Biochemist: The target is a DUF4258 domain-containing protein from a Verrucomicrobiota bacterium.

Target sequence: MKPVYFSHHVAQRMIERGTNRQELERAIRHGRQVPAKAGKVAFRLNLRFEQIWKGKYYGTKQVMAVVSEKADRFVVVTALTFYF

Starting nanobody, numbered sequentially along the chain: QVQLVESGGGSVQAGGSLRLSCAASGSTSSIDIMAWFRQAPGKGREGVAVINDEPLYRDAVKGRFTISQDNAKNTLYLQMNSLKPEDTAMYYCAAIDLDRVGDGGDFEDYVNYWGQGTQVTVSS

Predicted complex (target, then binder):
Amino acid sequence: MKPVYFSHHVAQRMIERGTNRQELERAIRHGRQVPAKAGKVAFRLNLRFEQIWKGKYYGTKQVMAVVSEKADRFVVVTALTFYF
Amino acid sequence: QVQLVESGGGSVQAGGSLRLSCAASGSTSSIDIMAWFRQAPGKGREGVAVINDEPLYRDAVKGRFTISQDNAKNTLYLQMNSLKPEDTAMYYCAAIDLDRVGDGGDFEDYVNYWGQGTQVTVSS
């Protein structure tokens, strides 16, 4: 399996958005691939959340990794979370 | 640039239905994700539904609202059935370009393009 790399910028966004390397790697390995532009691919995974995030209850957290696939690695260029 | 224009809002009695439309124009190939938000009086703007291949809904609207899109016409829809007074809000179309997502940590912060909104009013 190709290793997954995270830039410093993405690592900061992961914290702000309440996600982590494990969740994003799960999205890349086991999530659903969706279209992205400019030679990138996106992977998303719905996670049961059922918790409070920033003062509001949410049942589901969707994590999304936007990656650039290299010959020897995945590079995560953007990470998003959607709380519902 | 992308412009989003909502339509289909109006007043209905509880139990009624409305279908919202959002027409996208301009550089629409830059859009990766589309969503509906709403803002009720005195409250913050909240995500209602998002679509990128498969839809995801706020619990309060599951089973009653359906998000869909017609890529040939660059149009996003929200079918709203079994409407309740608590659905009363200004509804906004939103679009995200994954290459241009800003620094914020909330769903609203990812949005690059907003429509001006369409009012939905549900009376008892």

All structures and binding outcomes here are computed rather than measured.

What happens with D53N/D99S?

Structural biologist: This mutant ranks worse than the starting design. The binder's Asp53, in CDR2, forms salt bridges with the target's Arg32 and Arg44, whereas neutral Asn53 just rests against Pro35. In CDR3, Ser99 gives up the aspartate's pairing with target Lys37 and Lys40, and binder Ser30 and Asp97 also release Lys37. Removing negative charge opposite basic residues is the likely cost, though either replacement could be responsible.

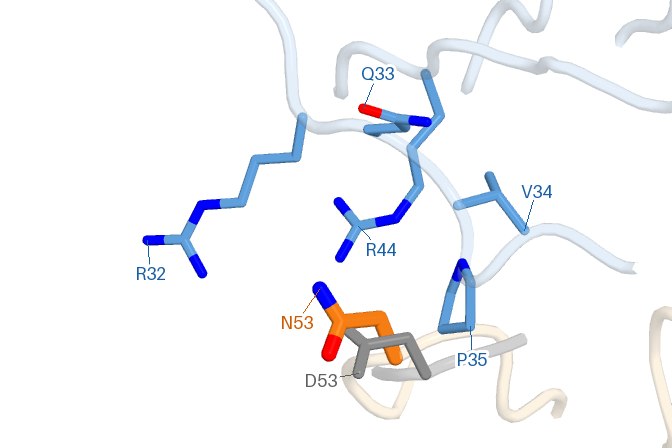
D53N near target Arg32, Val34, Pro35 and Arg44, with the old side chain gray, the new one orange and target residues blue. Throughout, dashed lines are the polar contacts of just the one model drawn; some don't hold up in repeat predictions, and the text doesn't count them.

Biochemist: And N52G/D53N, again from the start?

Structural biologist: The modelled interface deteriorates. In CDR2, Asn52 only grazes the target, so glycine removes little direct contact. Asn53 again lacks the salt bridges to the target's arginines, and binder Glu54 loses its own to Arg44. A new backbone hydrogen bond from binder Ile51 to Arg44 apparently cannot compensate.

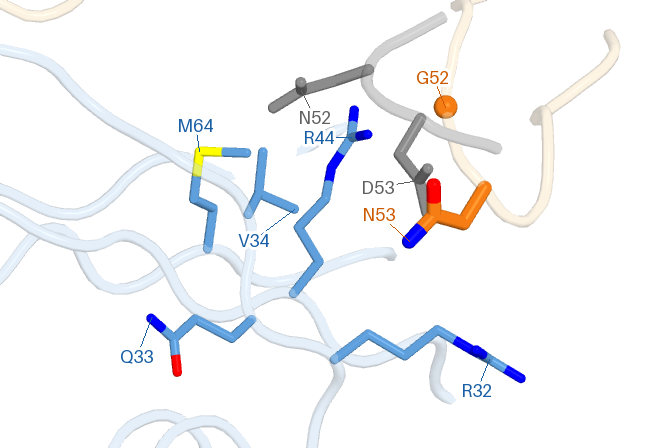
N52G/D53N beside target Arg32, Val34, Arg44 and Met64.

Biochemist: What does F107Y do in CDR3?

Structural biologist: The calculation disfavors it. Either ring lies against the target's Phe82 and Phe84, so the contacts don't explain the result. Possibly the added hydroxyl is costly to bury in an aromatic patch without a hydrogen-bonding partner.

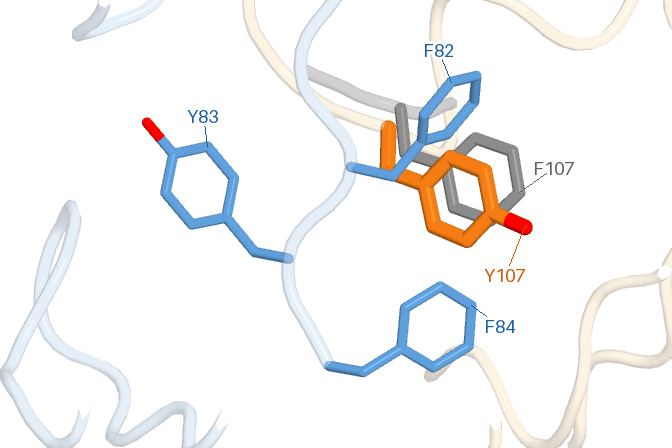
F107Y with target Phe82, Tyr83 and Phe84.

Biochemist: How about G104H, in the same loop?

Structural biologist: It is expected to be a weaker binder. The backbone of Gly104 hydrogen-bonds to Arg17 in a target helix. His104 bonds to Glu16 instead, and binder Gly105 takes over the link to Arg17. Glycine may permit a loop shape that a larger residue disturbs.

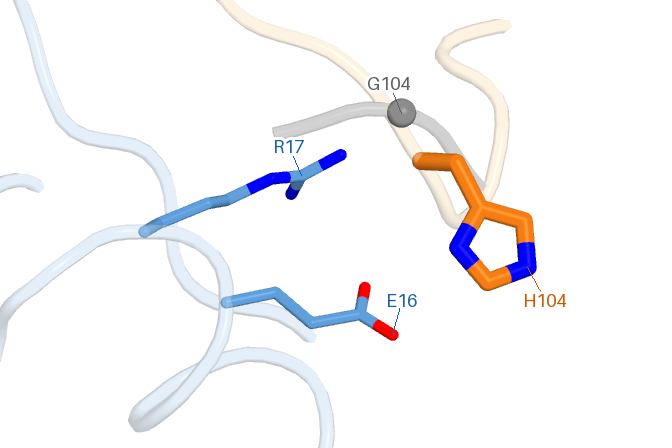
G104H next to target Glu16 and Arg17.

Biochemist: What comes of D103S/Y110D?

Structural biologist: It ranks far worse. In CDR3, Tyr110 lies against the target's Arg17, Leu80, Thr81 and Phe82, and hydrogen-bonds to the side chain and backbone of Thr81. Asp110 pairs with Arg17 and still touches Leu80, but loses the rest. Ser103 also gives up a salt bridge to target Arg13. I suspect the missing ring matters most, but the effects aren't separated.

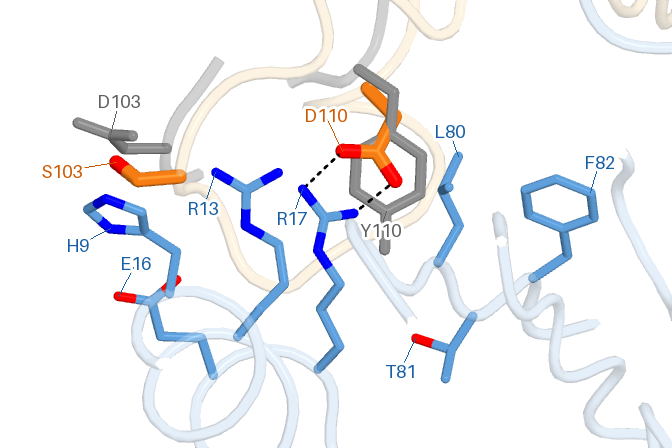
D103S/Y110D among target Arg13, Arg17, Leu80, Thr81 and Phe82.

Biochemist: And S30N/D97E?

Structural biologist: It ranks about the same, so we keep the starting design. In CDR1, Asn30 loses the backbone hydrogen bond that serine makes to target Lys37. In CDR3, the longer Glu97 finds no stable partner, and the salt bridges to Lys37 from binder positions 32, 97 and 99 disappear. Binder Ile31 and Asp32 make hydrogen bonds to that lysine instead, suggesting it can be held in different ways.

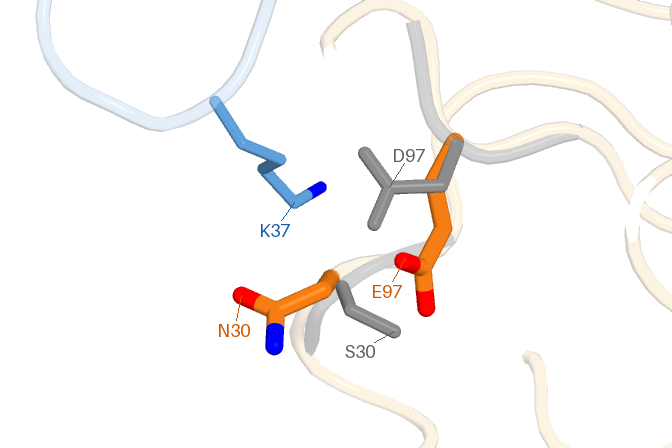
S30N/D97E around target Lys37.

Biochemist: How does D53S/L56Y fare in CDR2?

Structural biologist: The modelled interface deteriorates. Ser53 lacks the aspartate's salt bridges and its packing against target Val34. Leu56 sits against the target's Gln62 and Phe84; Tyr56 keeps Phe84, reaches Asn46 and hydrogen-bonds to Thr60, but leaves Gln62. Every mutant so far without Asp53 falls behind, though always alongside another replacement.

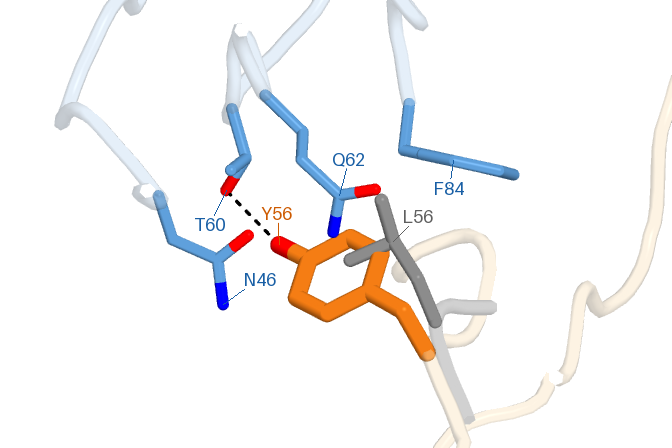
L56Y with target Asn46, Thr60, Gln62 and Phe84.

Biochemist: What about D59A/G104I?

Structural biologist: The calculation strongly disfavors it. Binder position 59, in CDR2, hardly meets the target either way. Ile104 loses glycine's backbone hydrogen bond to target Arg17, which shifts to binder Gly105, as it does with histidine. That fits a need for glycine at 104, although D59A may contribute.

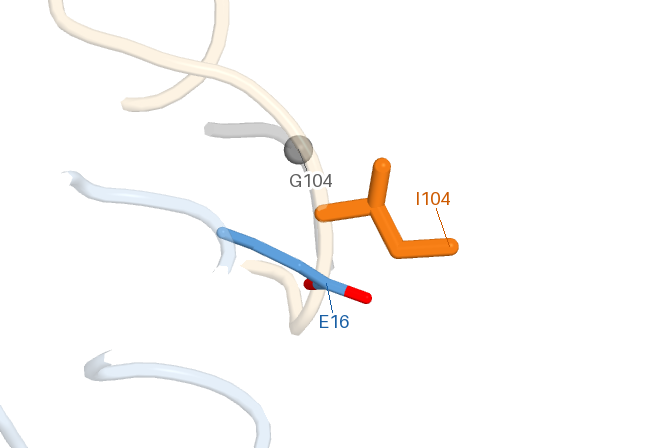
G104I beside target Glu16.

Biochemist: And R58A/G105V?

Structural biologist: This is expected to be a stronger binder, and it becomes the best design so far. In CDR3, Gly105 only skims the target's helix, while Val105 packs against Glu16 and Arg17, whose side chains offer nonpolar stems. Binder Asp103 gains a hydrogen bond to target His9, though Tyr110 packs less against Thr81. In CDR2, Ala58 removes a scarcely engaged positive charge near a basic surface. Either replacement could help.

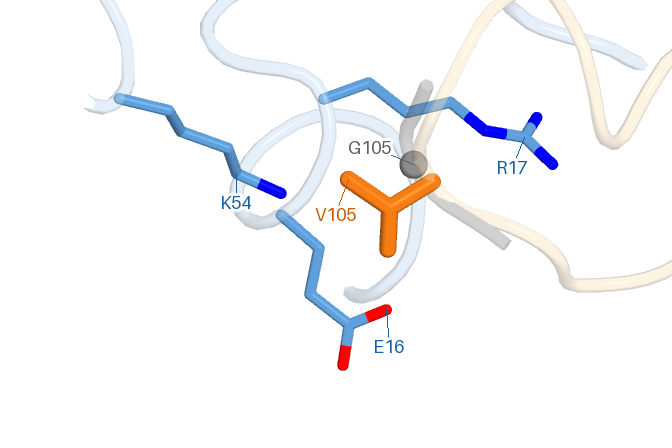
G105V with target Glu16, Arg17 and Lys54.

Biochemist: On that background, what does L56A do?

Structural biologist: It ranks far worse. Alanine still touches target Phe84 but no longer packs against Gln62. Nearby, binder Asn52 loses the hydrogen bonds it now makes to Arg44 and Gln62, and Asp53 loses its salt bridge to Arg44. This replacement comes alone, so leucine clearly counts, probably by filling space and bracing CDR2.

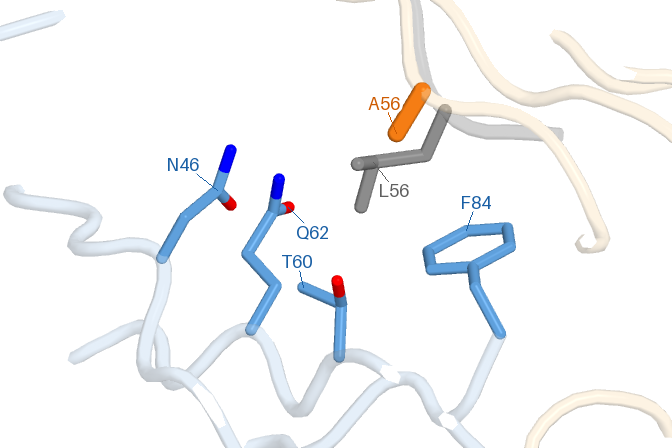
L56A facing target Asn46, Thr60, Gln62 and Phe84.

Biochemist: And E54G, also in CDR2?

Structural biologist: The modelled interface improves, making this the best design so far. Glu54's salt bridge to target Arg44 goes, as does Asp53's. In exchange, binder Asp53 gains a backbone hydrogen bond to Arg32 and packs against Val34. Glycine may let the loop settle against this strand, a fit apparently worth more than the lost charge pairs.

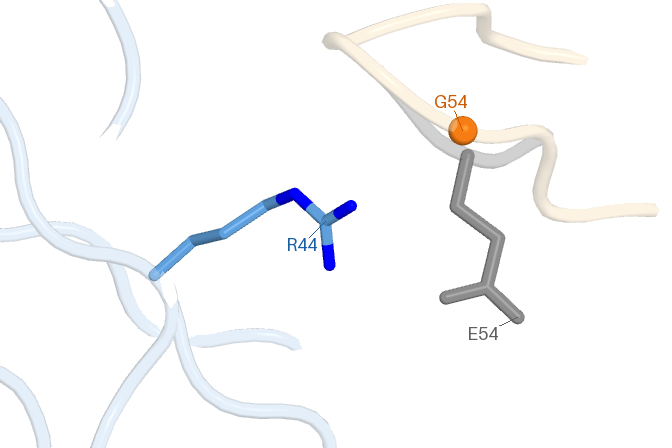
E54G near target Arg44.

Biochemist: What if that glycine is replaced, with G54I?

Structural biologist: The calculation disfavors it. Ile54 adds packing against the target's Arg32 and Arg44, but binder Asp53 loses its backbone hydrogen bond to Arg32. Glycine beats both glutamate and isoleucine, suggesting that backbone freedom matters more here than side-chain contact.

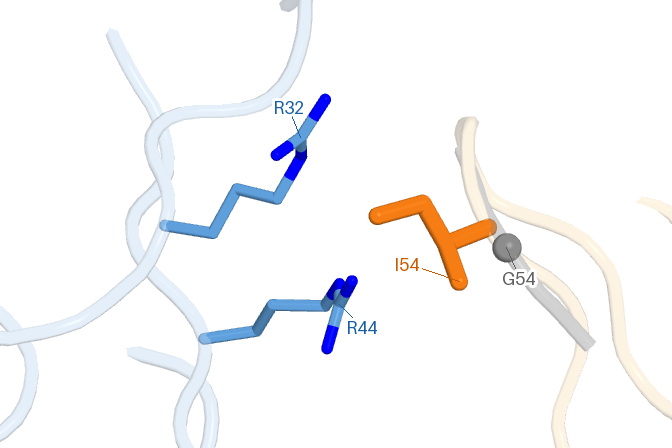
G54I with target Arg32 and Arg44.

Biochemist: How does I96L/Y110L compare with the best design so far?

Structural biologist: It is expected to be a much weaker binder. Position 96 in CDR3 makes only glancing contact with either residue. Leu110 cannot make tyrosine's hydrogen bonds to target Thr81, leaves Phe82 and merely brushes Arg17 and Leu80. Like the aspartate mutant, this points to a need for both ring and hydroxyl, though neither isolates position 110.

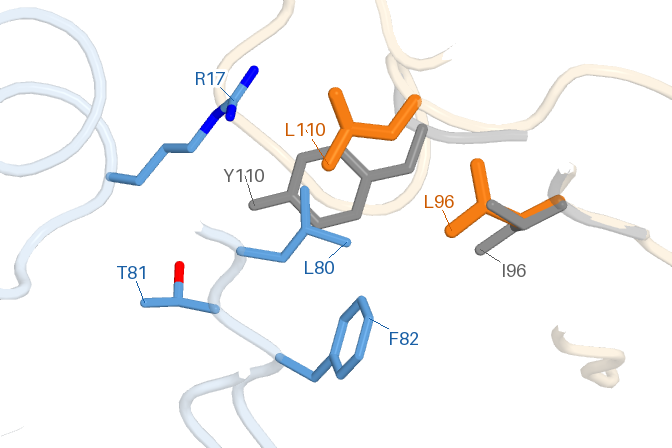
I96L/Y110L with target Arg17, Leu80, Thr81 and Phe82.

Biochemist: What about N52H?

Structural biologist: The modelled interface is about as good as before, so Asn52 stays. Histidine keeps the backbone hydrogen bond to target Arg44, trades the bond to Gln62 for one to the backbone of Pro35, and packs against Val34 and Met64. Binder Asp99 loses its salt bridge to Lys37. Gains and losses seem to cancel.

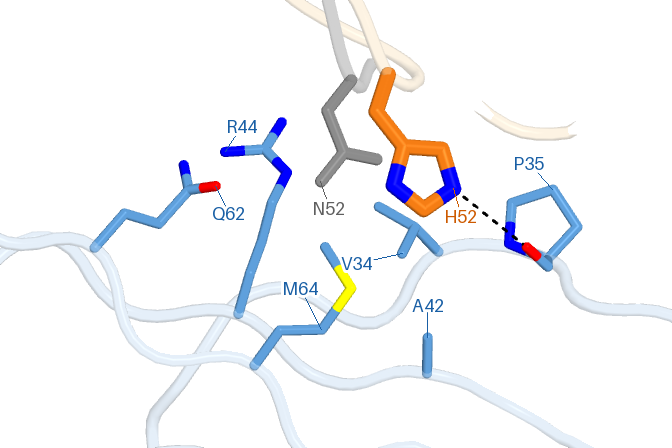
N52H among target Val34, Pro35, Arg44, Gln62 and Met64.

Biochemist: And V50I/V111I?

Structural biologist: It ranks better and becomes the best design so far. In CDR2, Val50 packs against target Phe84, and isoleucine's extra carbon reaches Phe82 too. Binder Ile96 also settles against Phe82, while Val105 slips off Arg17. Position 111 in CDR3 has no lasting target contact either way, so fuller coverage of the aromatic patch is the likelier explanation, though it isn't isolated.

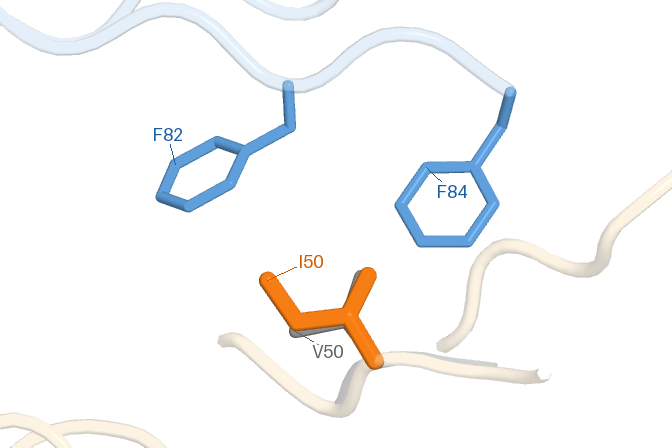
V50I against target Phe82 and Phe84.

Biochemist: With those in place, how does L56Y/D99G do?

Structural biologist: The modelled interface deteriorates sharply. Leu56 now nestles among the target's Asn46, Thr60, Gln62 and Phe84. Tyrosine hydrogen-bonds to Arg44 and Asn46 but abandons Thr60 and Gln62. Gly99 loses the salt bridges to Lys37 and Lys40, and binder Ser30, Asp32 and Asp97 lose their bonds to Lys37, with no new hydrogen bonds there. Both replacements could be costly.

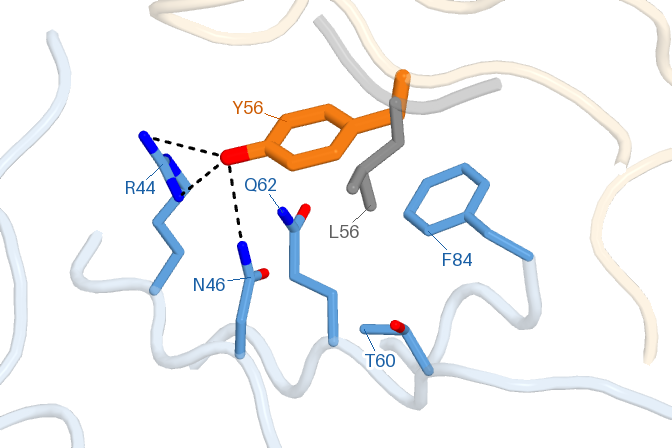
L56Y with target Arg44, Asn46, Thr60, Gln62 and Phe84.

Biochemist: What happens with D97W/L98Y in CDR3?

Structural biologist: It is strongly disfavored by the calculation. Tyr98 keeps leucine's contacts with the target's Met64 and Val66 and adds Ala36 and Ala42. Trp97 finds no stable partner, and the salt bridges to Lys37 give way to hydrogen bonds from CDR1. S30N/D97E tolerates a similar exchange, so the contacts don't fully explain this; the added bulk may strain the loop.

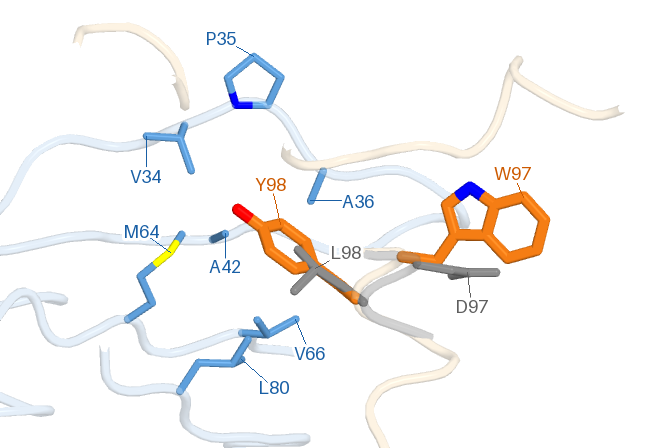
D97W/L98Y near target Ala36, Ala42, Met64 and Val66.

Biochemist: And S30W/I50R?

Structural biologist: A weaker binder is expected. Trp30 keeps the backbone hydrogen bond to target Lys37 and adds packing there. Arg50 still touches Phe82 and Phe84 and hydrogen-bonds to Gln62, but it brings a positive charge close to the target's Arg44. Binder Asn52 loses its bond to Gln62, and Asp53 and Leu56 lose some packing. Repulsion is plausible, though the tryptophan may share the blame.

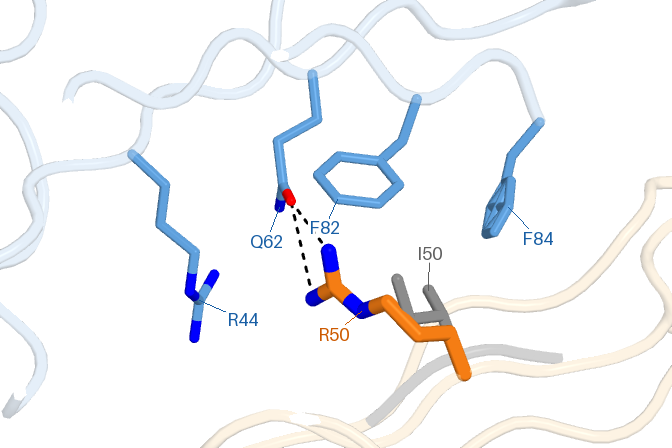
I50R with target Arg44, Gln62, Phe82 and Phe84.

Biochemist: Which design comes out best overall?

Structural biologist: The one carrying V50I/E54G/R58A/G105V/V111I. It ranks far better than the start, and its interface is predicted with confidence.

Final sequence: QVQLVESGGGSVQAGGSLRLSCAASGSTSSIDIMAWFRQAPGKGREGVAIINDGPLYADAVKGRFTISQDNAKNTLYLQMNSLKPEDTAMYYCAAIDLDRVGDGVDFEDYINYWGQGTQVTVSS

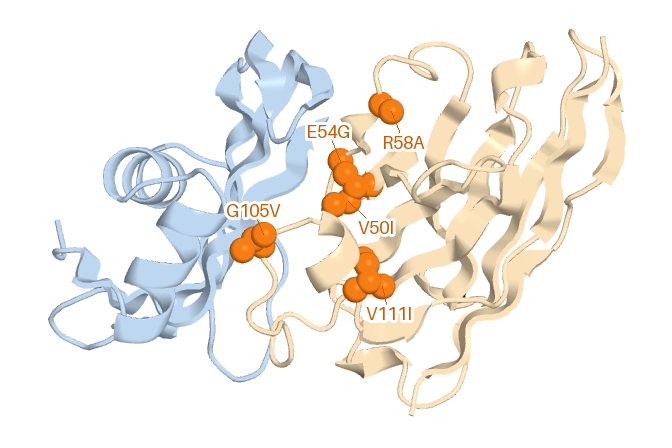
The whole final complex, with the target pale blue, the binder pale orange and side chains that differ from the start as orange spheres.

Biochemist: So what does this target want from a binder?

Structural biologist: The predictions favor close nonpolar packing on its strands. The binder's Ile50, Ile96 and Phe107 cover target Phe82, with Ile50 and Phe107 also reaching Phe84. Leu56 fits between Phe84 and Gln62, and Leu98 lies on Met64 and Val66. Tyr110 appears to be an anchor, combining ring packing with hydrogen bonds to target Thr81.

Around this core, they favor acidic residues opposite the target's basic ones: Asp53 for Arg32, Asp103 for Arg13, and Asp32, Asp97 and Asp99 for the Lys37 and Lys40 loop, although the pairings with Lys37 can be traded. Glycine is preferred at binder positions 54 and 104, while 105 accommodates a valine against the helix.

The calculations argue against shrinking Leu56 or adding a hydroxyl to Phe107. Less certainly, since these replacements come in pairs, they disfavor removing Asp53, Asp99 or Tyr110, putting tyrosine at 56, crowding 97 and 98 with large rings, and placing a positive charge near the target's Arg44. Extra contacts seem to help only when the surrounding loop keeps its fit.